User: The target is a limonene-1,2-epoxide hydrolase domain-containing protein from Pseudomonadota.

Target sequence: MTRAPFDIIREFLDAWSTGPEPLEKAIRDLFRADTEWINMGLSKTVGPDQALAMGAKFEAAMGYAKITVETLHIAANGNVVLTERMDRLIAADGREIGAFALAGIFELDHDGKLIRWRDYTDPSAVAAIRGH

Starting minibinder: SLFLVGRAYVERNPDFEEGLRRLGIILAFLIFLQAEEVLERAGVDDKTVTDEQIKNAFRAALERHIDEDPRYREALEALDA

Predicted starting complex, target first:
């Protein structure tokens, strides 16, 4: 029985909040060798190894221990899943380093694997949040 | 790696680190990635790269965006301080 795209993506996003080991597994389980992950205007990776390497760079730059993902809205149209999320960077001591809102588009194949993931964010909005 | 060398340079230069922080998470990360790209294109080795080369890489990254947001100019001024 093939899981609905909505459930596949919601569970994938929830895995981000559980920590780095479950996240790596979730990425390797969902991604194909040719999966494109595009952060619009920022980066593009192909396949799970590049995605994980980009994540390691982001972690090194920002100094977080984990990312929590709050899914605000999620909807599916066939194999395309649309999300609105709030991502939060959490330090090892539990302090929130920063947060940013984003919208994401996930395109799945008929086997429930990720073909492409595009994330859109407003780079300027993050500065207003960090002031608290 | 050349990325980590860039991050270490920023850690040693607190005024520049604050300038990058003021850009916000996404734009700061963009500058880190573009500075790494500049160093990679120059063919430098992460064991022999100089602070001047790293500084110039961050300058080149910031200058690409200087007209897009005043915070890029502020970060560039902090780099040169």
């Amino acid at each position: 029985m093939t899981r609905a795209p909505f459930d596949i993506i919601r569970e994938f996003l929830d895995a981000w909040s559980t920590g780095p080991e479950p996240l790596e597994k979730a990425i390797r389980d969902l991604f194909r060798a040719d999966t494109e992950w595009i952060n619009m205007g920022l980066s593009k990776t192909v396949g799970p190894d590049q995605a994980l390497a980009m994540g390691a760079k982001f972690e090194a730059a920002m100094g977080y221990a984990k990312i929590t993902v709050e899914t605000l809205h999620i909807a599916a149209n066939g194999n395309v899943v649309l999300t609105e999320r709030m991502d939060r960077l959490i330090a090892a001591d539990g302090r929130e380093i920063g947060a940013f809102a984003l919208a994401g588009i996930f395109e799945l194949d008929h086997d429930g694997k990720l073909i492409r993931w595009r994330d859109y964010t407003d780079p300027s909005a993050v500065a207003a949040i960090r002031g608290h | 790696s050349l990325f980590l060398v860039g991050r270490a340079y920023v850690e040693r230069n607190p005024d520049f680190e604050e300038g990058l922080r003021r850009l916000g998470i996404i734009l700061a990360f963009l500058i880190f990635l573009q500075a790494e790209e500049v160093l990679e294109r120059a063919g430098v080795d992460d064991k022999t790269v100089t602070d001047e080369q790293i500084k110039n890489a961050f300058r080149a990254a910031l200058e690409r965006h200087i007209d897009e947001d005043p915070r890029y100019r502020e970060a560039l001024e902090a780099l040169d301080a």

All structures and binding outcomes here are computed predictions, not measurements. How does the binder fare with I26V/F29M?

Model: It ranks far worse than its parent, the starting design. Both mutations lie in binder helix 3. Ile26 rests against target Phe100, Thr121 and Pro123, whereas the shorter valine meets Thr121 and Ala125. Met29 keeps the phenylalanine's contacts with target Leu42, Lys57 and Phe58 but loses Met54 and Ala61. Binder Ile25 also loses target Phe58. Thinner hydrophobic packing is the likely cost, and either mutation could be responsible.

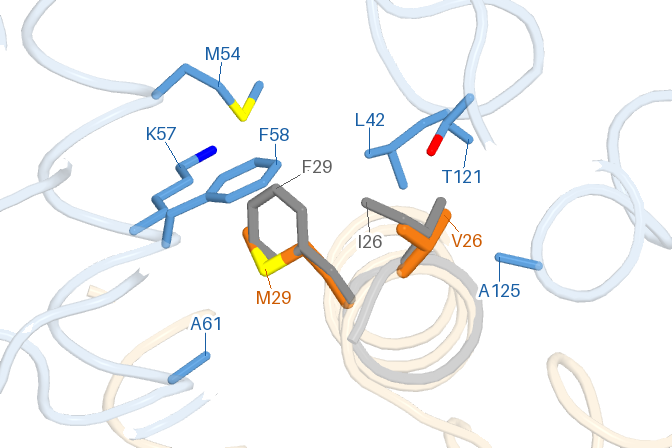
I26V/F29M, with old side chains in gray, new ones in orange, and target residues including Leu42, Phe58 and Thr121 in blue. In every panel, a dashed line is a polar contact in that particular model; the text goes by what most predictions agree on, which may be fewer bonds.

User: What about L33V/R71V?

Model: This candidate is far less likely to bind, by the model, and cannot be placed reliably on the target. In the parent, Leu33 of helix 3 touches target Leu42 and Met54, while Arg71 of helix 5 has no consistent partner. Valine's shorter reach at position 33 is a plausible cause, though it is not tested alone.

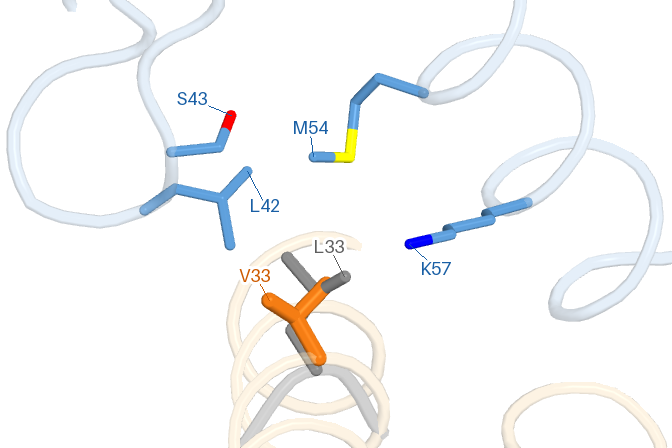
L33V beside target Leu42, Met54 and Lys57.

User: What does F3E/F29L do?

Model: Predicted binding is much weaker. The parent's Phe3, in helix 1, lies against target Lys57 and Ala61, which binder Phe29 also touches. Taking both aromatic rings from this patch probably leaves it poorly covered, but the new arrangement is too uncertain to read contacts from.

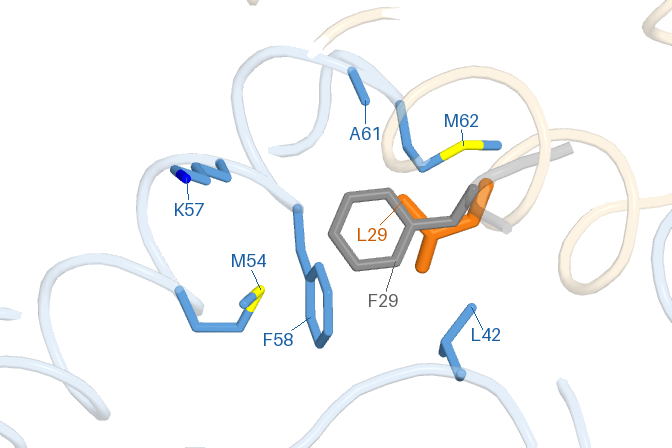
F29L among target Leu42, Met54, Lys57 and Phe58.

User: And R7E/L33Y?

Model: It ranks far worse, with no dependable bound structure. Binder Arg7, in helix 1, leans on target Ala60 and Ala61 and hydrogen-bonds to their backbone. A glutamate side chain cannot donate such bonds, and tyrosine may be too bulky for binder Leu33's place. The effects cannot be separated.

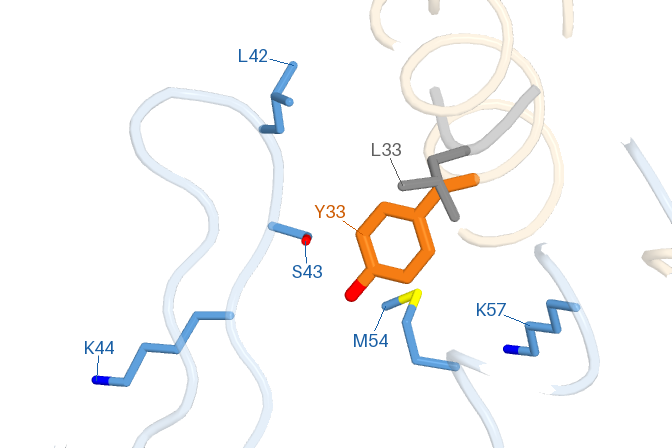
L33Y near target Leu42, Lys44 and Met54.

User: How does R21Q/F29I compare?

Model: The modelled interface deteriorates sharply, leaving the binder's position unresolved. The parent's Arg21, in helix 2, contacts target Arg130 and makes a backbone hydrogen bond to it, despite their like charges. Glutamine removes the binder's charge there, while branched isoleucine may be a poor substitute for the broad ring of binder Phe29.

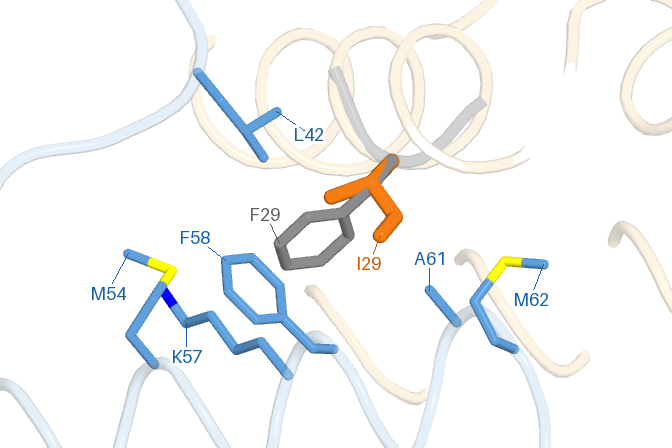
F29I with target Leu42, Met54, Phe58 and Ala61.

User: What happens with I25L alone?

Model: It ranks worse, so the starting design remains the parent. Ile25, in binder helix 3, nestles among target Phe58, Met62, Leu89, Gly98 and Phe100. Leucine gives up Phe58, keeps the rest and reaches target Val126. Since these side chains match in size and are both hydrophobic, the site seems sensitive to shape.

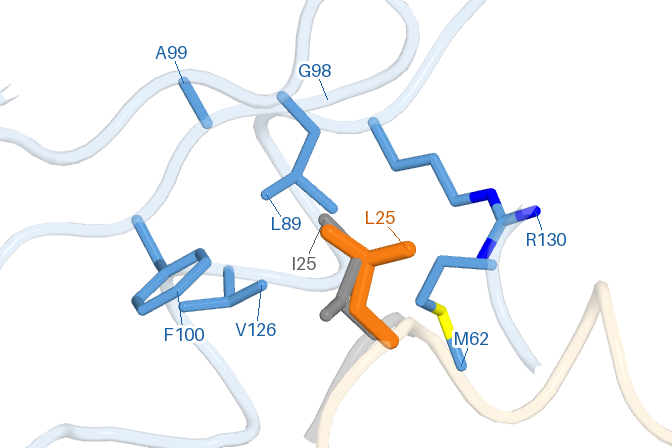
I25L among target Met62, Leu89, Phe100 and Val126.

User: What about F3N/R21H?

Model: This candidate ranks better and becomes the parent. Asn3 touches target Ala60 and Ala61 instead of Lys57 and Ala61. His21 has no stable target contact, so the close approach of positive charges at target Arg130 disappears, which may relieve repulsion. Elsewhere, binder Leu4, Phe32 and Glu36 gain packing against target Ala60, Met62 and Lys57, respectively, while binder Arg7 loses its hydrogen bond to Ala60. This comparison alone cannot say which mutation helps.

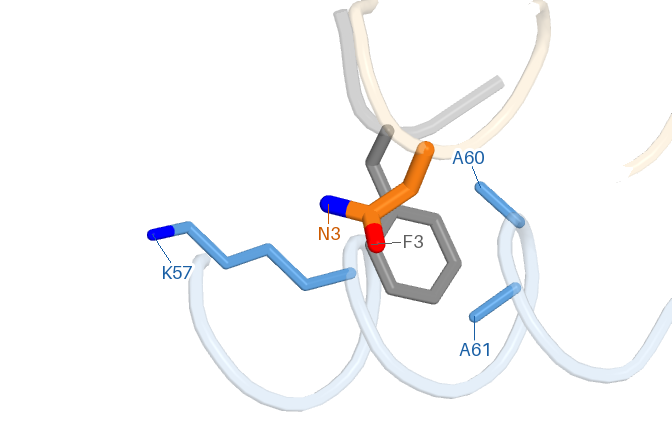
F3N near target Lys57, Ala60 and Ala61, with the old binder laid onto the new pose.

User: How does N3Y/F29W do on that parent?

Model: It is far less likely to bind, by the model, and no convincing complex forms. Both side chains grow: Asn3 sits by target Ala60 and Ala61, and Phe29 is already surrounded by target residues including Leu42, Phe58 and Met62. Tryptophan may overfill that space, although the tyrosine could contribute.

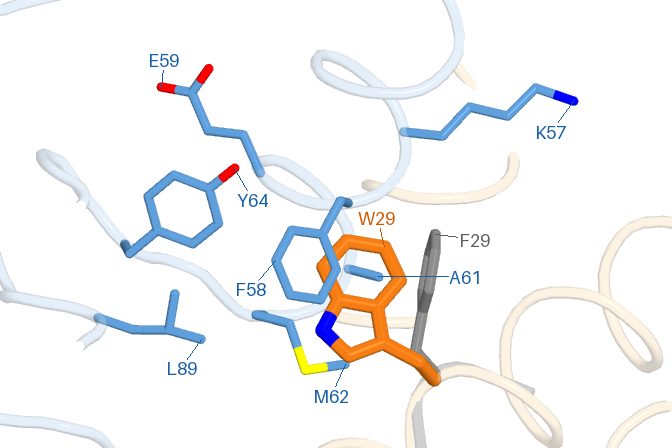
F29W laid onto the parent's pose, near target Lys57, Phe58, Met62 and Tyr64.

User: And R7I?

Model: That mutation alone ranks far worse, and the binding geometry becomes uncertain. In this parent, Arg7 touches target Ala61 and hydrogen-bonds to its backbone. Isoleucine is shorter and has no side-chain donor, which suggests that arginine's reach and polar tip matter.

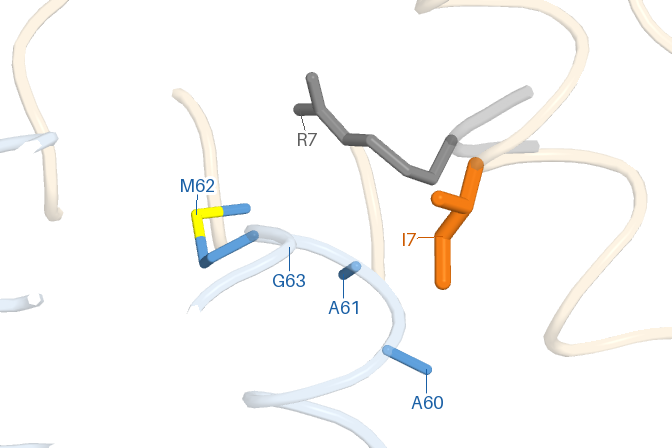
R7I laid onto the parent's pose, beside target Ala60, Ala61 and Met62.

User: What is the effect of S1M/R71S?

Model: The candidate is predicted to bind more weakly. Ser1, at the binder's N-terminus, only grazes target Ala60, and methionine settles against target Ala56 instead. Binder Arg71 brushes target Ser124, a contact that serine does not maintain. These peripheral changes do not clearly explain the decline.

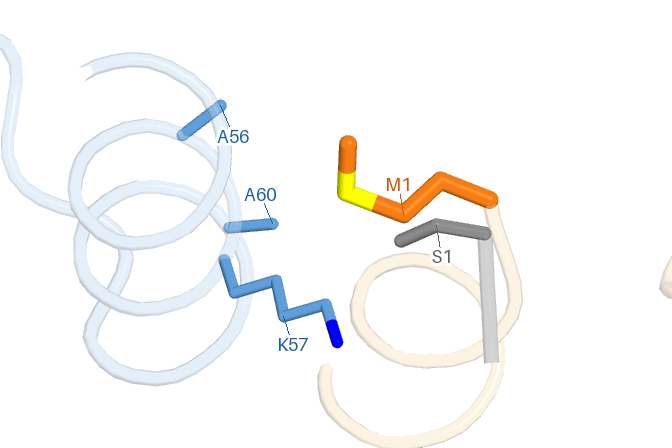
S1M near target Ala56, Lys57 and Ala60.

User: How about G24Y/L33F?

Model: It ranks far worse and has no trustworthy placement. The parent's Gly24, in a loop, skims target Val126, and its Leu33 touches target Leu42. Aromatic rings could crowd either spot, and replacing glycine may also strain the loop.

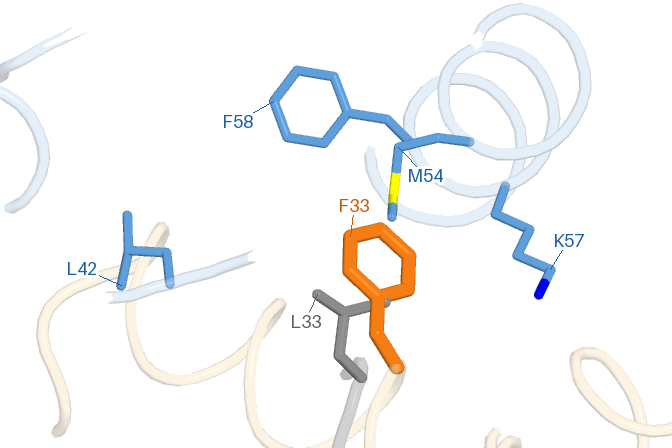
L33F beside target Leu42, Met54, Lys57 and Phe58.

User: What does F32D do?

Model: The modelled interface deteriorates severely, with no clear docking arrangement. Phe32, in binder helix 3, covers target Ala61 and Met62. Aspartate probably suffers from both removing that cover and bringing a charge next to nonpolar side chains.

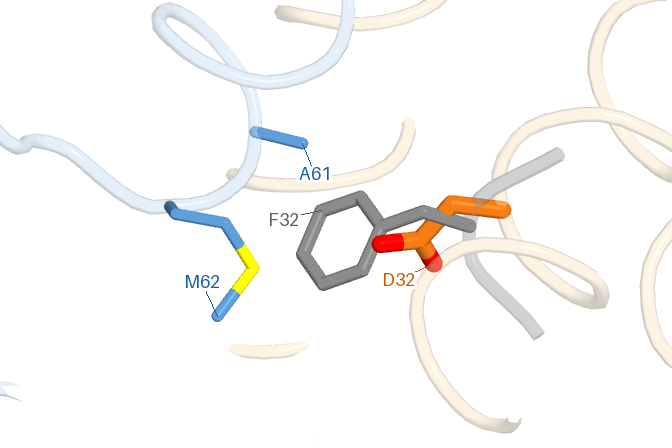
F32D next to target Ala61 and Met62.

User: What happens with N3F, which restores the starting residue?

Model: It is predicted to bind more tightly and is carried forward. Phe3 again lies on target Lys57 and Ala61, replacing asparagine's Ala60 and Ala61 contacts. Binder Arg7 regains packing on Ala60, while the contacts that binder Leu4, Phe32 and Glu36 picked up with F3N/R21H vanish. The ring may suit the nonpolar stem of the lysine. This parent differs from the start only by R21H, so that mutation accounts for the earlier gain.

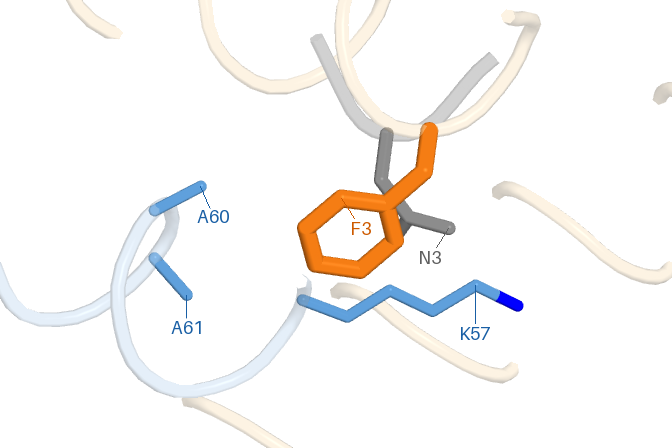
N3F near target Lys57, Ala60 and Ala61, with the old binder superimposed on the new pose.

User: And F3D/F29Y?

Model: By the model, binding is much less likely, and the new contacts cannot be assigned. Aspartate removes the ring from target Lys57 and Ala61, while tyrosine brings a hydroxyl to the largely nonpolar site around target Leu42, Met54 and Phe58. Either could be costly.

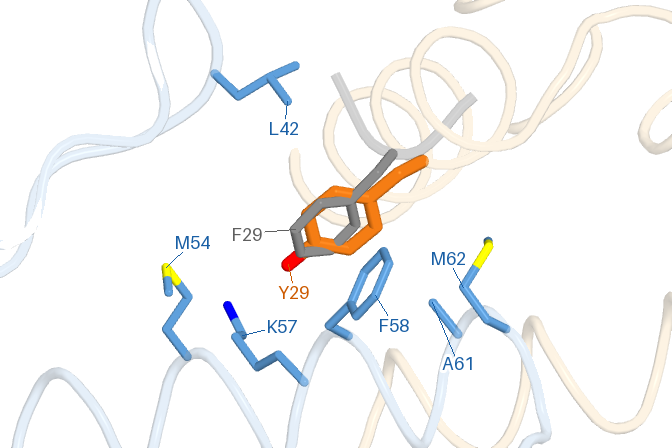
F29Y among target Leu42, Met54, Phe58 and Met62.

User: How does I26W/F32Y fare?

Model: The modelled interface improves, making this the new parent. Trp26 retains isoleucine's contacts with target Phe100, Thr121 and Pro123 and extends to Asn39 and Leu42. Tyr32 rests on target Ala61, just as phenylalanine does. The indole's wider coverage is a plausible explanation, but neither mutation is tested alone.

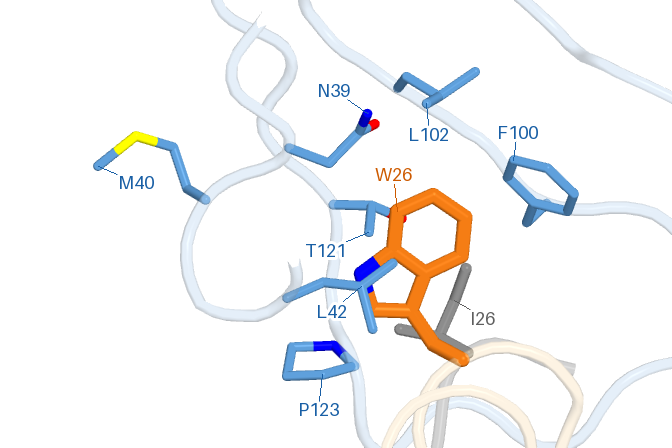
I26W among target Asn39, Leu42, Phe100, Thr121 and Pro123.

User: What about F3W?

Model: It ranks far worse. Trp3 touches target Lys57 and Ala61 like the phenylalanine it replaces, and binder His21 gains a contact with target Arg130. The contacts do not explain so large a drop.

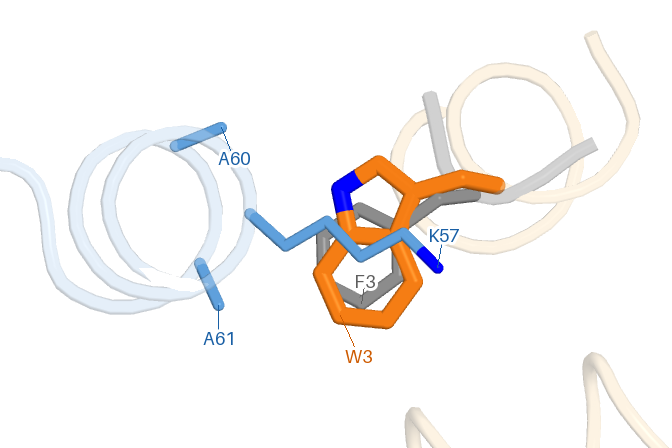
F3W beside target Lys57, Ala60 and Ala61.

User: What does L27V change?

Model: Predicted binding becomes much weaker. Leu27, in binder helix 3, sits against target Pro123, which valine hardly reaches. Binder Phe29 also loses target Met62, so leucine's length may help seat the helix. Valine's lower helix propensity could add to the cost.

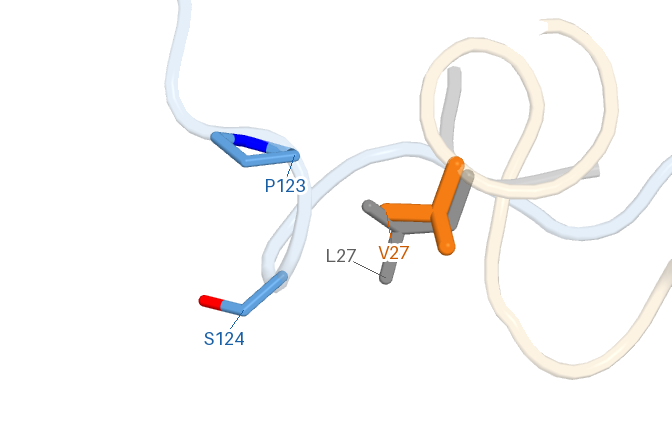
L27V near target Pro123 and Ser124.

User: And W26R/Y32W?

Model: This candidate ranks far worse. Arg26 hydrogen-bonds to the backbone of target Met40 and keeps Thr121 and Pro123, but loses Asn39, Leu42 and Phe100. Trp32 still touches target Ala61. Packing on target Ala60 passes from binder Arg7 to Phe3, and binder Glu36 gains packing on target Lys57. The new bond probably cannot repay the lost hydrophobic contact, though Trp32 may share the blame.

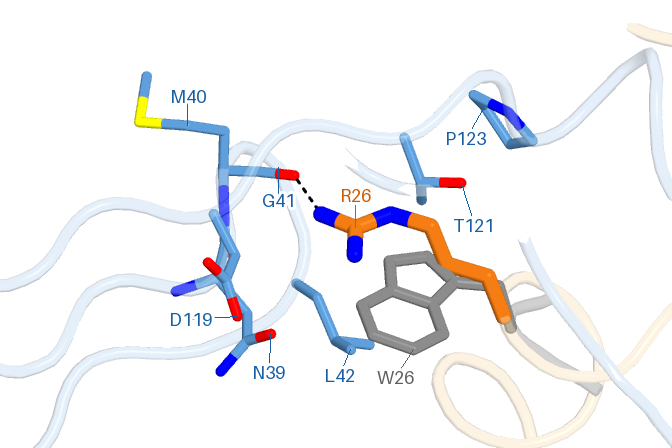
W26R with target Asn39, Met40, Leu42, Thr121 and Pro123.

User: Which design ranks best overall?

Model: The one carrying R21H/I26W/F32Y, which ranks far better than the start and has a confidently predicted interface.

Its sequence is: SLFLVGRAYVERNPDFEEGLHRLGIWLAFLIYLQAEEVLERAGVDDKTVTDEQIKNAFRAALERHIDEDPRYREALEALDA

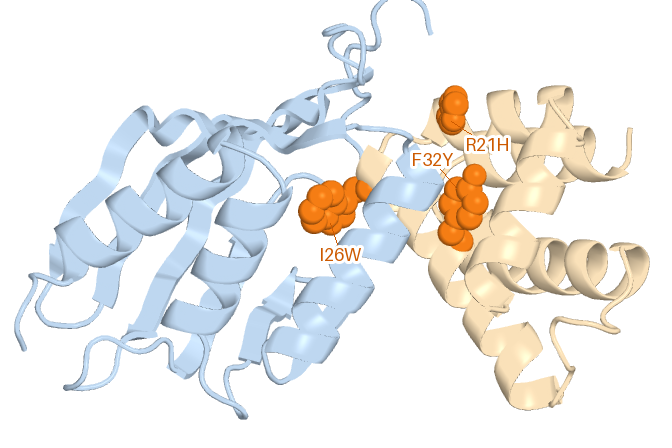
The whole final complex, with the target in pale blue, the binder in pale orange and the R21H/I26W/F32Y side chains as orange spheres.

User: What does this target want from a binder?

Model: The predictions favor a closely fitted hydrophobic face on binder helix 3. Ile25 fits between target Phe58 and Phe100, Trp26 spans from target Leu42 to Pro123, and Leu27 supplies the length to reach Pro123. Binder Phe29 and Leu33 cover the patch around target Leu42 and Met54. Every candidate replacing either ranks far worse, although each also carries another mutation. At position 32, phenylalanine or tyrosine suits target Ala61.

Around that core, the favored binder has Phe3 against target Lys57 and Ala61, Arg7 bonding to the target backbone at Ala60, and histidine at position 21. In the model, its Glu36 forms a salt bridge with target Lys57, and its Arg71 bonds to the backbone of target Ser124.

The predictions argue against arginine at binder position 21, probably because of target Arg130, and against aspartate at 32, isoleucine at 7 and tryptophan at 3. They also discourage seemingly conservative swaps such as I25L and L27V, where shape and reach appear to matter along with hydrophobicity.